# Nanobody mutations at the surface of a bacterial racemase

The surface covered by the nanobody combined several helices with neighbouring strands and loops, and offered both charged and hydrophobic side chains. It belonged to a bacterial Asp/Glu/hydantoin racemase, of which the sequence below may be one domain. All structures and changes in binding were computed, and none was confirmed by measurement.

Target sequence: MGNLALIHTVPPLIEVFNKLCADLLPGVQVMHILDEPLLKIIRKNPDSKREYLVQRLKDHVLAVEETGADVALVTCSSASPFVDDIREECSIPVLKIDDAMLAEAVRRGARIGVVATNRTTLDPTRQALERLAKSMGKDIEVITVFVEDALQPLIQGEGAVHDRKVKDAVKGLFTEVDVVVLAQASMARVLDIIKRPSLNT

Starting nanobody (VHH): EVQLLESGGGLVQPGGSLRLSCAASGRLPFVYSMAWFRQAPGKERELVSEIYLTSRLYYADSVKGRFTISRDNSKNTLYLQMNSLKPEDTAVYYCNALLPSPKAFTDYWGQGTLVTVSS

Predicted complex (target, then binder):
């Protein structure tokens, strides 16, 4: 029987993950830490508070280690940049919410397309893919595509326009890559991320 | 330490069926996924099917509808039911387990079992 610790920054995810774990991980014991202030600090002063944020996240992992957790999952995507700083100082694996999707992409193909509607997500996603491929002993090639003008329609409530622009970009990559990863910055997308890495339109 | 041992390979005629097994030894407290890979002569190893901790499944397009991955947690055993086998399925089949590690994930591999499909 495994012990899973989940580290959240928003209250609704506790019930979401309780339901998911009960359905999908029978026999796994689940523990939660909720740190609402962490997200507020990250949004306000992430760079000037980096050392504080890293130490605070590390303290959460160390606390769940004392309860016998076998692995910790940080469910807040905004906290993901700090997870890499703490991993080597913890005795259990610390996973980021996007690690699963990226690991699946690395396993499925050597040529990986990354489609994003926000330019700032391209390099972090490429670097994460390259780091995961290295740890898994696999050579990959990453091709990134920024879909200009797709984010604005989504913000304005024109989801169909957004979806069409993204689909066109994925279609353009079809003949050049083995798998496509959709790098979205939306909140609470755990289930969508898991479903999207294998889009084959 | 995880050790994987495949079995169930052999010679079968086109259209036939085989069931591969992968017995995992040692403690498997948190295996992110288990998978079957295959390597045909002169080709690179390719992912055939994968089952994740969440019980979500993946199948390569070339095997969809013909192969079924499953696991029995009480026996620590992964299975691959292969139906409607084709000569193109001839390969060494490898069991794989992917575990969380301090550097993200680590793979463990079995020794492989040979499947030959020939008329």
């Amino acid at each position: 029987m495994g012990n899973l610790a989940l580290i959240h920054t928003v209250p609704p995810l506790i019930e979401v993950f309780n339901k998911l774990c009960a359905d999908l991980l029978p026999g796994v014991q689940v523990m939660h830490i909720l740190d609402e202030p962490l997200l507020k600090i990250i949004r306000k002063n992430p760079d000037s508070k980096r050392e504080y944020l890293v130490q605070r996240l590390k303290d959460h992992v160390l606390a769940v280690e004392e309860t016998g957790a076998d692995v910790a999952l940080v469910t807040c995507s905004s906290a993901s940049p700090f997870v890499d700083d703490i991993r080597e100082e913890c005795s259990i694996p610390v996973l980021k919410i996007d690690d699963a999707m990226l690991a699946e992409a690395v396993r499925r193909g050597a040529r990986i397309g990354v489609v994003a509607t926000n330019r700032t997500t391209l390099d972090p996603t490429r670097q994460a893919l390259e780091r995961l491929a290295k740890s898994m002993g696999k050579d990959i090639e990453v091709i990134t595509v920024f879909v200009e003008d797709a984010l604005q329609p989504l913000i304005q409530g024109e989801g169909a326009v957004h979806d069409r622009k993204v689909k066109d970009a994925v279609k353009g990559l079809f003949t050049e890559v083995d798998v496509v990863v959709l790098a979205q910055a939306s909140m609470a997308r755990v289930l969508d991320i898991i479903k999207r890495p294998s889009l084959n339109t | 330490e995880v050790q994987l041992l495949e079995s169930g390979g052999g010679l079968v005629q086109p259209g036939g069926s085989l069931r591969l097994s992968c017995a995992a030894s040692g403690r498997l407290p948190f295996v992110y996924s288990m998978a079957w890979f295959r390597q045909a002569p002169g080709k690179e190893r390719e992912l055939v099917s994968e089952i994740y901790l969440t019980s979500r499944l993946y199948y390569a397009d070339s095997v969809k509808g013909r192969f079924t991955i499953s696991r029995d947690n009480s026996k620590n055993t992964l299975y691959l039911q292969m139906n409607s086998l084709k000569p193109e399925d001839t390969a060494v089949y490898y069991c794989n387990a992917l575990l969380p590690s301090p550097k993200a994930f680590t793979d463990y591999w079995g020794q492989g079992t040979l499947v030959t499909v020939s008329s």

Residues were numbered sequentially along each chain, not by an antibody scheme, and every mutation was in the binder. The starting design could not be placed on the target with confidence. It served as the first running best, and each candidate was built on, and compared with, the running best at the time.

## 1. L98W and P102K

For the binder in complex with the target, L98W with P102K, both in CDR3, was predicted to enhance affinity. A defined binding mode emerged. Trp98 laid its broad ring against target Ala103, Glu104 and Arg107. Lys102 touched target Ser91 and formed a hydrogen bond to the backbone of Cys90. Removing proline may also have freed the loop, but neither mutation could be credited alone. Both were carried forward.

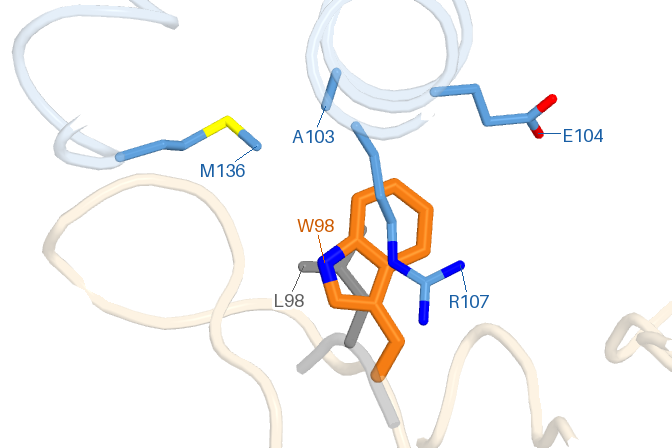
L98W beside target Ala103, Glu104, Arg107 and Met136, with the old side chain gray, the new one orange and target residues blue. Here and below, any dashes link polar atoms that lie close in one sampled model; the description keeps to bonds found in a majority of the models.

## 2. R56H and Y58R

There was reason to expect that the CDR2 mutations R56H and Y58R would weaken binding. Binder Arg56 had formed a salt bridge with target Glu104, despite lying near the like charge of Arg108, and binder Tyr58 had rested against that arginine. The candidate had no reliable placement. Mostly neutral histidine would probably forfeit the salt bridge, while arginine at 58 would bring another positive charge toward target Arg108. The pair was dropped.

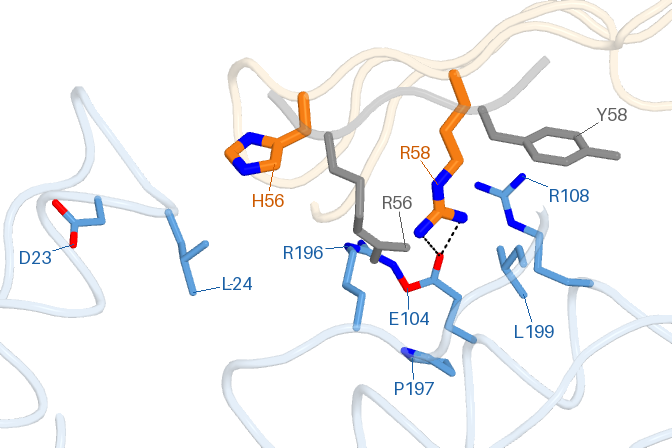
R56H and Y58R, with target residues including Leu24, Glu104 and Arg108.

## 3. F30Y and T54V

With F30Y in CDR1 and T54V in CDR2, predicted affinity sank far below the running best. Binder Phe30 had sat against target Gly2, Asp70 and Val71, and binder Thr54 against Leu24 and Leu25. One mutation added a hydroxyl and the other replaced one with a methyl, yet these small changes left the binding mode unresolved. The earlier contacts offered no clear explanation, and neither mutation was kept.

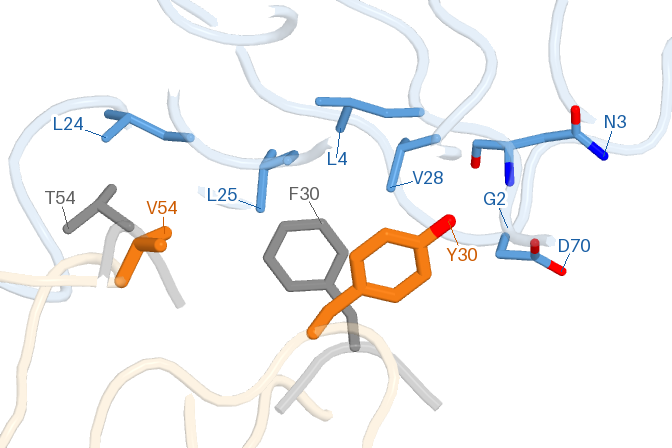
F30Y and T54V, with target residues including Gly2, Leu24, Leu25 and Asp70.

## 4. S33D and L53F

S33D in CDR1 with L53F in CDR2 was computed to be a strongly affinity-reducing change. Binder Ser33 had made no consistent target contact, while binder Leu53 had leaned on target Leu25. No dependable complex was obtained. A rigid ring may have fitted poorly in place of leucine, or the new carboxylate may have disturbed the binder's own loops. The running best was unchanged.

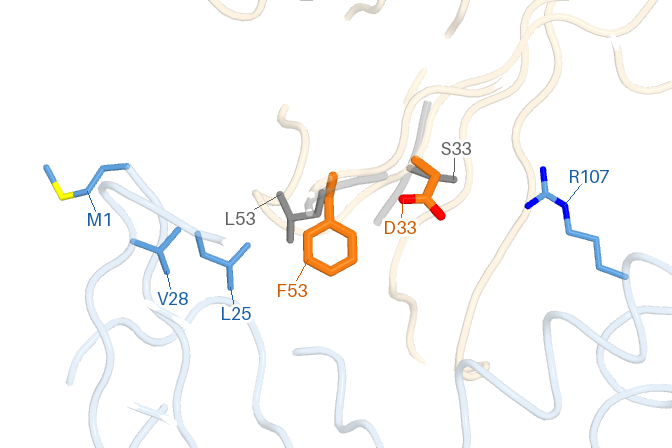
L53F and S33D, with target Met1, Leu25, Val28 and Arg107.

## 5. E50D and L53I

The CDR2 mutations E50D and L53I were expected to make binding neither stronger nor weaker. The shorter Asp50 preserved the salt bridge that Glu50 had made with target Arg107, and Ile53 preserved the contact with target Leu25. Binder Tyr32, however, lost its hydrogen bond to target Glu104. An acid at 50 and an aliphatic side chain at 53 appeared to tolerate modest changes of shape. The pair was not adopted.

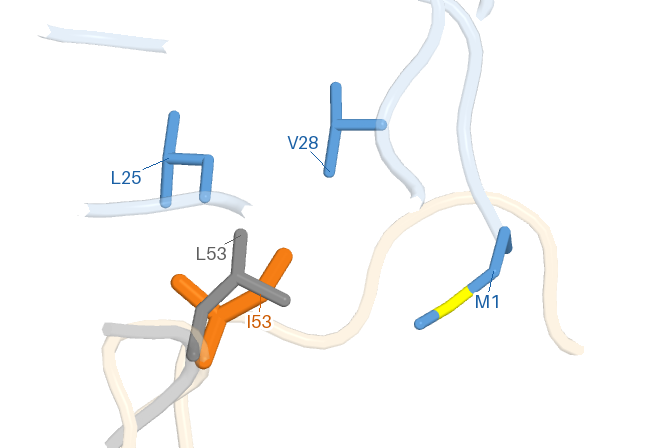
L53I beside target Met1, Leu25 and Val28.

## 6. Y32K and F105V

Modelled affinity for Y32K in CDR1 with F105V in CDR3 fell far below the running best. Binder Tyr32 had covered target Ala100 and Glu104, forming a hydrogen bond to the latter. Binder Phe105 had spanned target Leu95, Asp99, Ala100 and Ala103. Without these rings, the binder's position became uncertain. Lysine and valine probably could not cover the same helical surface, whose small alanines leave room for broad side chains. Both were discarded.

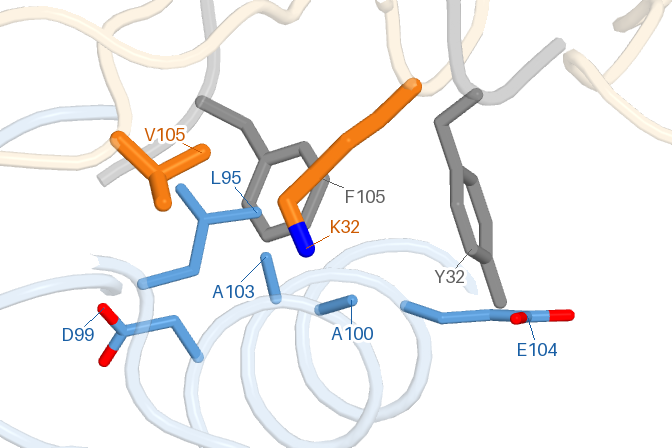
F105V and Y32K, with target Leu95, Asp99, Ala100, Ala103 and Glu104.

## 7. N96D and D107N

In the modelled complex, the CDR3 pair N96D and D107N was affinity-enhancing. The mutations exchanged roles around target Arg107. Binder position 96 went from a hydrogen bond to a salt bridge with it, and binder position 107 did the reverse. Binder Glu50 also came into closer contact with that arginine. With net charge unchanged, the result suggested that the placement of the carboxylate mattered. This candidate became the running best.

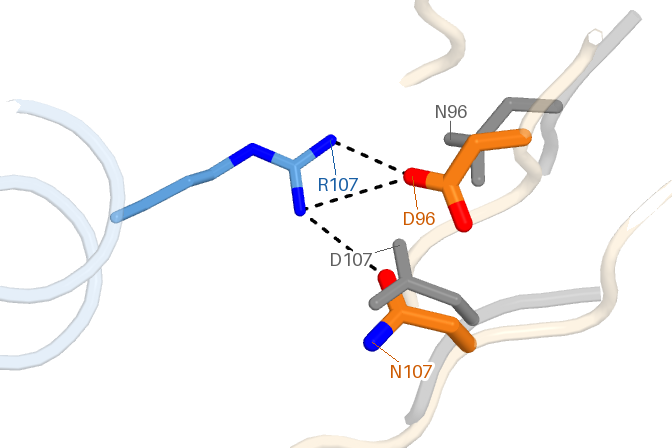
D107N and N96D beside target Arg107.

## 8. F30Y and P100R

F30Y in CDR1 combined with P100R in CDR3 was expected to weaken binding greatly. Binder Phe30 had touched target Val71, and binder Pro100 had nestled against Val71, Pro93 and Leu95. No trustworthy orientation was found. A long, charged arginine seemed ill suited to that hydrophobic patch, although Tyr30 had now appeared in both this loss and that of candidate 3. The pair was set aside.

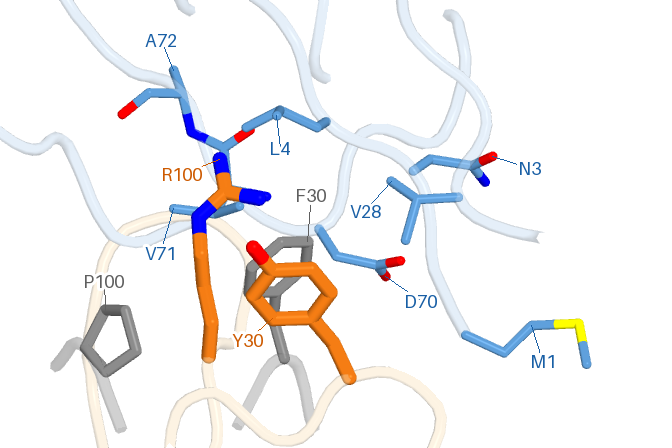
P100R and F30Y laid onto the earlier design's pose, with target residues including Leu4, Val28, Asp70 and Val71.

## 9. R56N and W98S

The predicted affinity of the variant carrying R56N in CDR2 and W98S in CDR3 dropped far below the running best. Binder Arg56 had paired with target Glu104, and Trp98 had covered target Ala103, Glu104 and Arg107. The candidate could not be positioned reliably. Asparagine carries no charge and serine offers little nonpolar surface, so the hold on this helix probably loosened at both sites. Neither was retained.

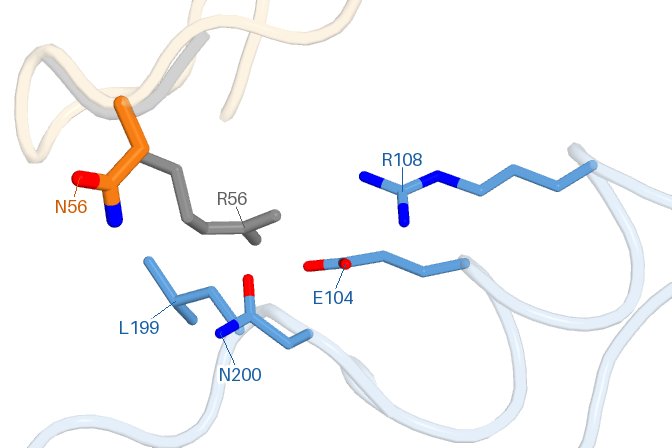
R56N laid onto the earlier design's pose, with target Glu104, Arg108, Leu199 and Asn200.

## 10. Y52W and R56E

Y52W with R56E, both in CDR2, was predicted to be affinity-reducing. Binder Tyr52 had lain against target Glu104 and formed a hydrogen bond to Arg108. Trp52 touched Glu104, Arg107 and Arg108 but lacked that bond. Charge reversal at binder position 56 moved its salt bridge from target Glu104 to Arg108.

Elsewhere, binder Phe30 gained contact with target Gly2 and Leu4, and binder Ser33 gained a hydrogen bond to target Arg107. However, binder Tyr32 let go of target Glu104, and framework Phe37 left target Arg107. The new contacts apparently did not offset these losses, and the running best stood.

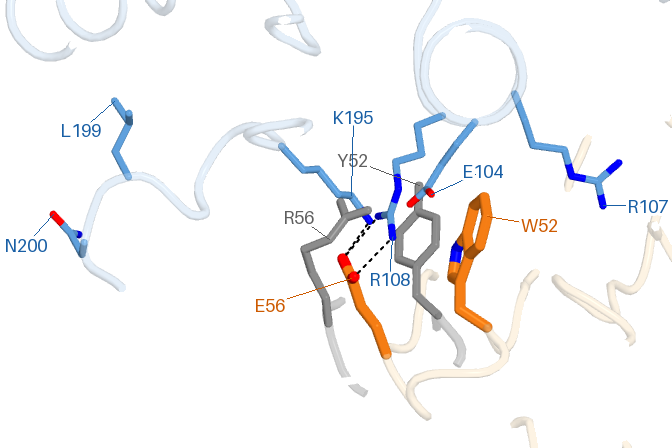
R56E and Y52W, with target residues including Glu104, Arg107 and Arg108.

## 11. F30M and D96N

F30M in CDR1 with D96N in CDR3 was expected to make binding weaker. Met30 kept phenylalanine's contact with target Val71 and also reached Gly2. Asn96 reduced the salt bridge with target Arg107 to a hydrogen bond, and binder Glu50 lost its close packing against that arginine. This agreed with candidate 7 in favouring an acid at 96, although methionine may have shared the cost. Both mutations were dropped.

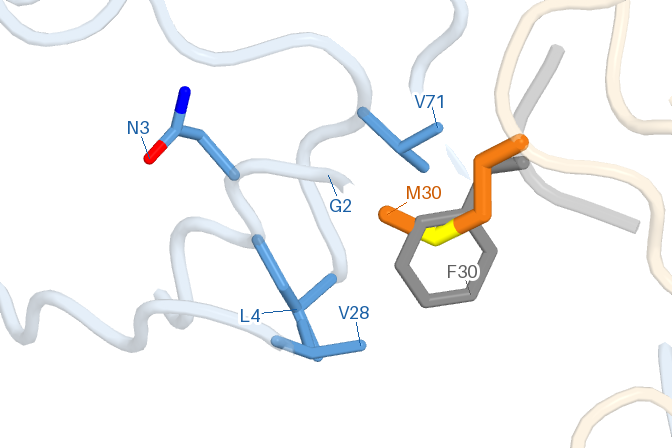
F30M beside target Gly2, Asn3, Leu4, Val28 and Val71.

## 12. E50T and L53W

With the CDR2 mutations E50T and L53W, computed affinity lay far below the running best. Binder Glu50 had formed a salt bridge with target Arg107, and binder Leu53 had met target Leu25. The binding mode was no longer well defined. Candidate 5 had conserved both the charge and the aliphatic character, so losing the acid, adding aromatic bulk, or both probably accounted for the decline. The pair was not kept.

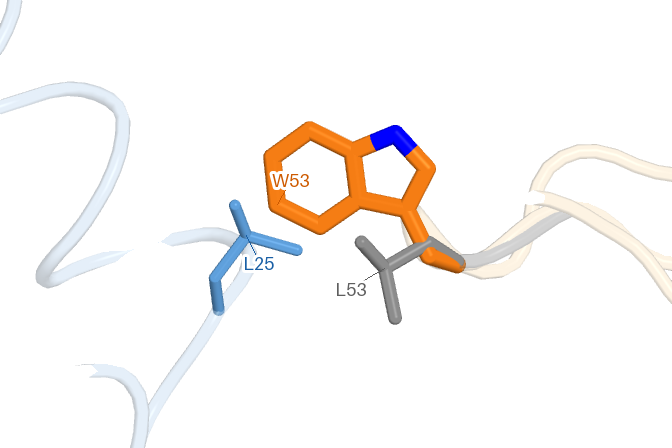
L53W laid onto the earlier design's pose, beside target Leu25.

## 13. Y32D and Y58L

Y32D in CDR1 with Y58L in CDR2 was predicted to reduce affinity sharply. Binder Tyr32 had engaged target Ala100 and Glu104, and binder Tyr58 had lain against target Arg108. No convincing complex remained. Aspartate would replace a hydrogen-bond donor with a charge repelled by Glu104, while leucine lacks the aromatic face that suits an arginine. The running best kept both tyrosines.

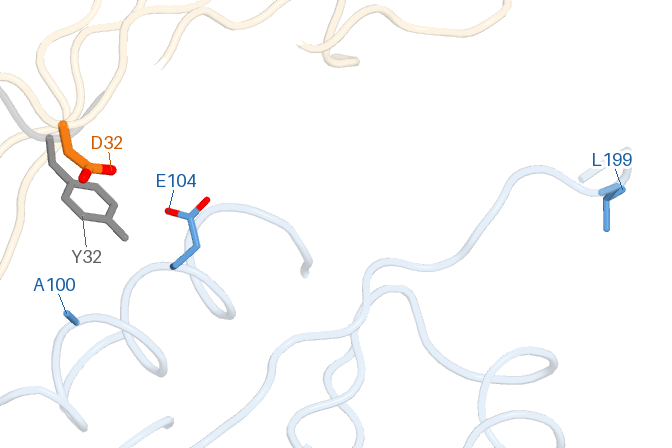
Y32D, with target Ala100, Glu104 and Leu199.

## 14. R56F and S101F

There was reason to expect that R56F in CDR2 and S101F in CDR3 would make binding much weaker. Binder Ser101 had only grazed target Pro93, whereas binder Arg56 had held the salt bridge to target Glu104. The candidate's placement was unreliable. Every replacement of Arg56 had accompanied a predicted loss, suggesting that this bridge outweighed repulsion from target Arg108, though none was tested alone. The pair was discarded.

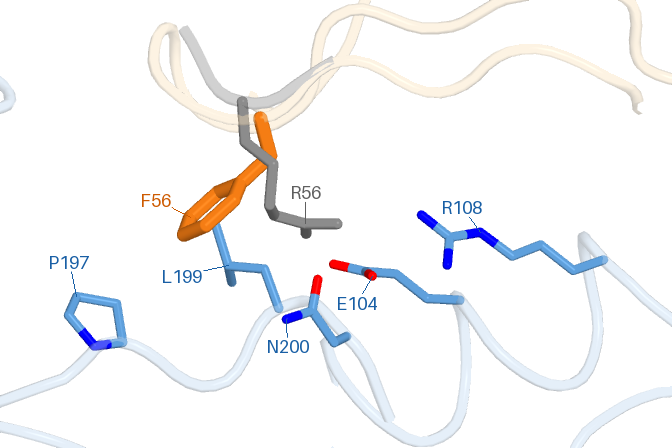
R56F laid onto the earlier design's pose, with target residues including Glu104 and Arg108.

## 15. F30I and S101E

For F30I in CDR1 with S101E in CDR3, modelled affinity sank far below the running best. Binder Phe30 had contacted target Val71, and binder Ser101 had lain at the fringe of target Pro93. The binder found no secure orientation. Branched isoleucine may have fitted poorly, or the loop may have needed a small residue at 101, but the contacts could not distinguish these causes. Neither mutation was carried forward.

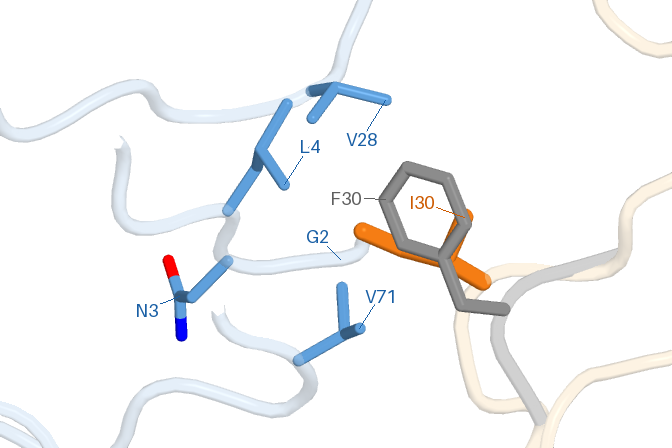
F30I beside target Gly2, Asn3, Leu4, Val28 and Val71.

## 16. W98L and K103R

The CDR3 pair W98L and K103R was predicted to enhance affinity greatly. Leu98, the starting residue, kept tryptophan's contact with target Arg107 but not those with Ala103 and Glu104. Binder Lys103 had only brushed target Arg87 and Glu88, whereas Arg103 settled against target Ser135. Binder Phe30 gained contact with target Gly2, Asn3 and Leu4. Binder Glu50 lost its close packing with target Arg107, and binder Asn107 lost its hydrogen bond to it.

These distant changes suggested that the binder had reseated, and the tryptophan from candidate 1 proved dispensable in this background. Both mutations entered the running best.

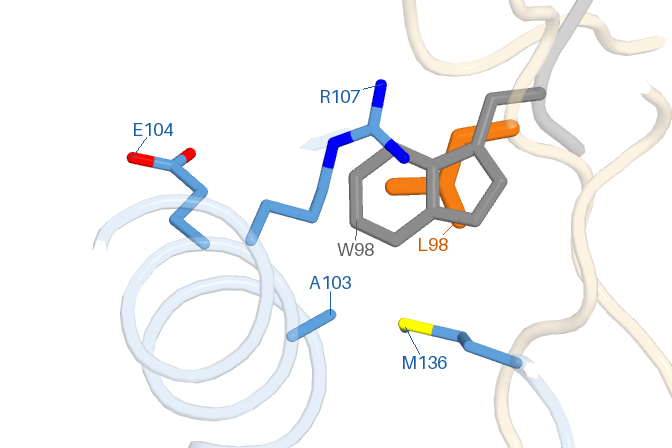
W98L beside target Ala103, Glu104, Arg107 and Met136.

## 17. D96A and R103S

D96A with R103S, both in CDR3, was expected to weaken binding substantially. Ala96 gave up the salt bridge and scarcely reached target Arg107. Ser103 made only glancing contact with target Leu132 and Ser135, and binder Thr106 lost its hydrogen bond to the Ser135 backbone.

Binder Glu50 and Asn107 regained their earlier contacts with target Arg107, and binder Trp109 formed a hydrogen bond to the backbone of target Met136. These gains apparently could not make up for the two shortened side chains, and the pair was not adopted.

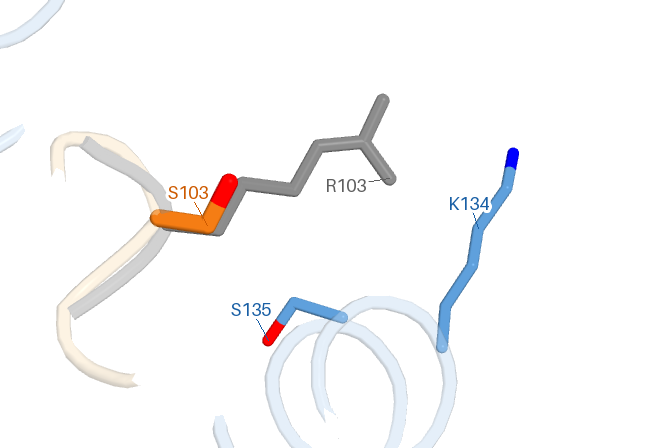
R103S beside target Lys134 and Ser135.

## The final design and what the target favoured

Candidate 16 was the best design overall, with a confidently modelled interface and predicted binding far stronger than that of the start. It differed from the start by N96D, P102K, K103R and D107N, although Lys102 no longer showed a target contact.

Final sequence: EVQLLESGGGLVQPGGSLRLSCAASGRLPFVYSMAWFRQAPGKERELVSEIYLTSRLYYADSVKGRFTISRDNSKNTLYLQMNSLKPEDTAVYYCDALLPSKRAFTNYWGQGTLVTVSS

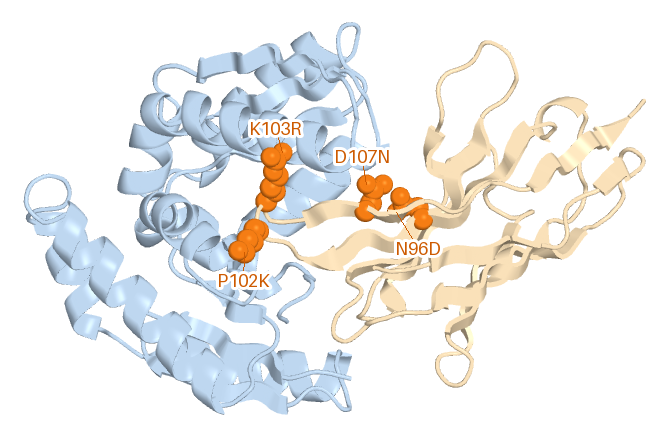
The final complex, with the target pale blue, the binder pale orange and side chains that differ from the start as orange spheres.

Because mutations came in pairs, preferences at single positions remained inferences. The predictions favoured surrounding target Arg107 with acids at binder positions 50 and 96, and with nonpolar support from Leu98 and framework Phe37 and Leu47. On the same helix, target Glu104 and Arg108 were best matched by binder Tyr32, Tyr52, Arg56 and Tyr58.

The hydrophobic surfaces favoured close-fitting side chains: binder Phe30 against the target's N-terminal residues and Val71, leucine or isoleucine at 53 against Leu25, Pro100 against Val71, Pro93 and Leu95, and Phe105 across Leu95, Ala100, Ala103 and Leu132. At the edge, binder Arg103, Phe105 and Thr106 engaged target Ser135, while binder Asn107 rested against target Met136.

The predictions argued against removing the acids at binder positions 50 and 96, or replacing Arg56 or the interface aromatics. They also disfavoured large rings at 53, arginine at 100, larger residues at 101, and serine at 98 or 103.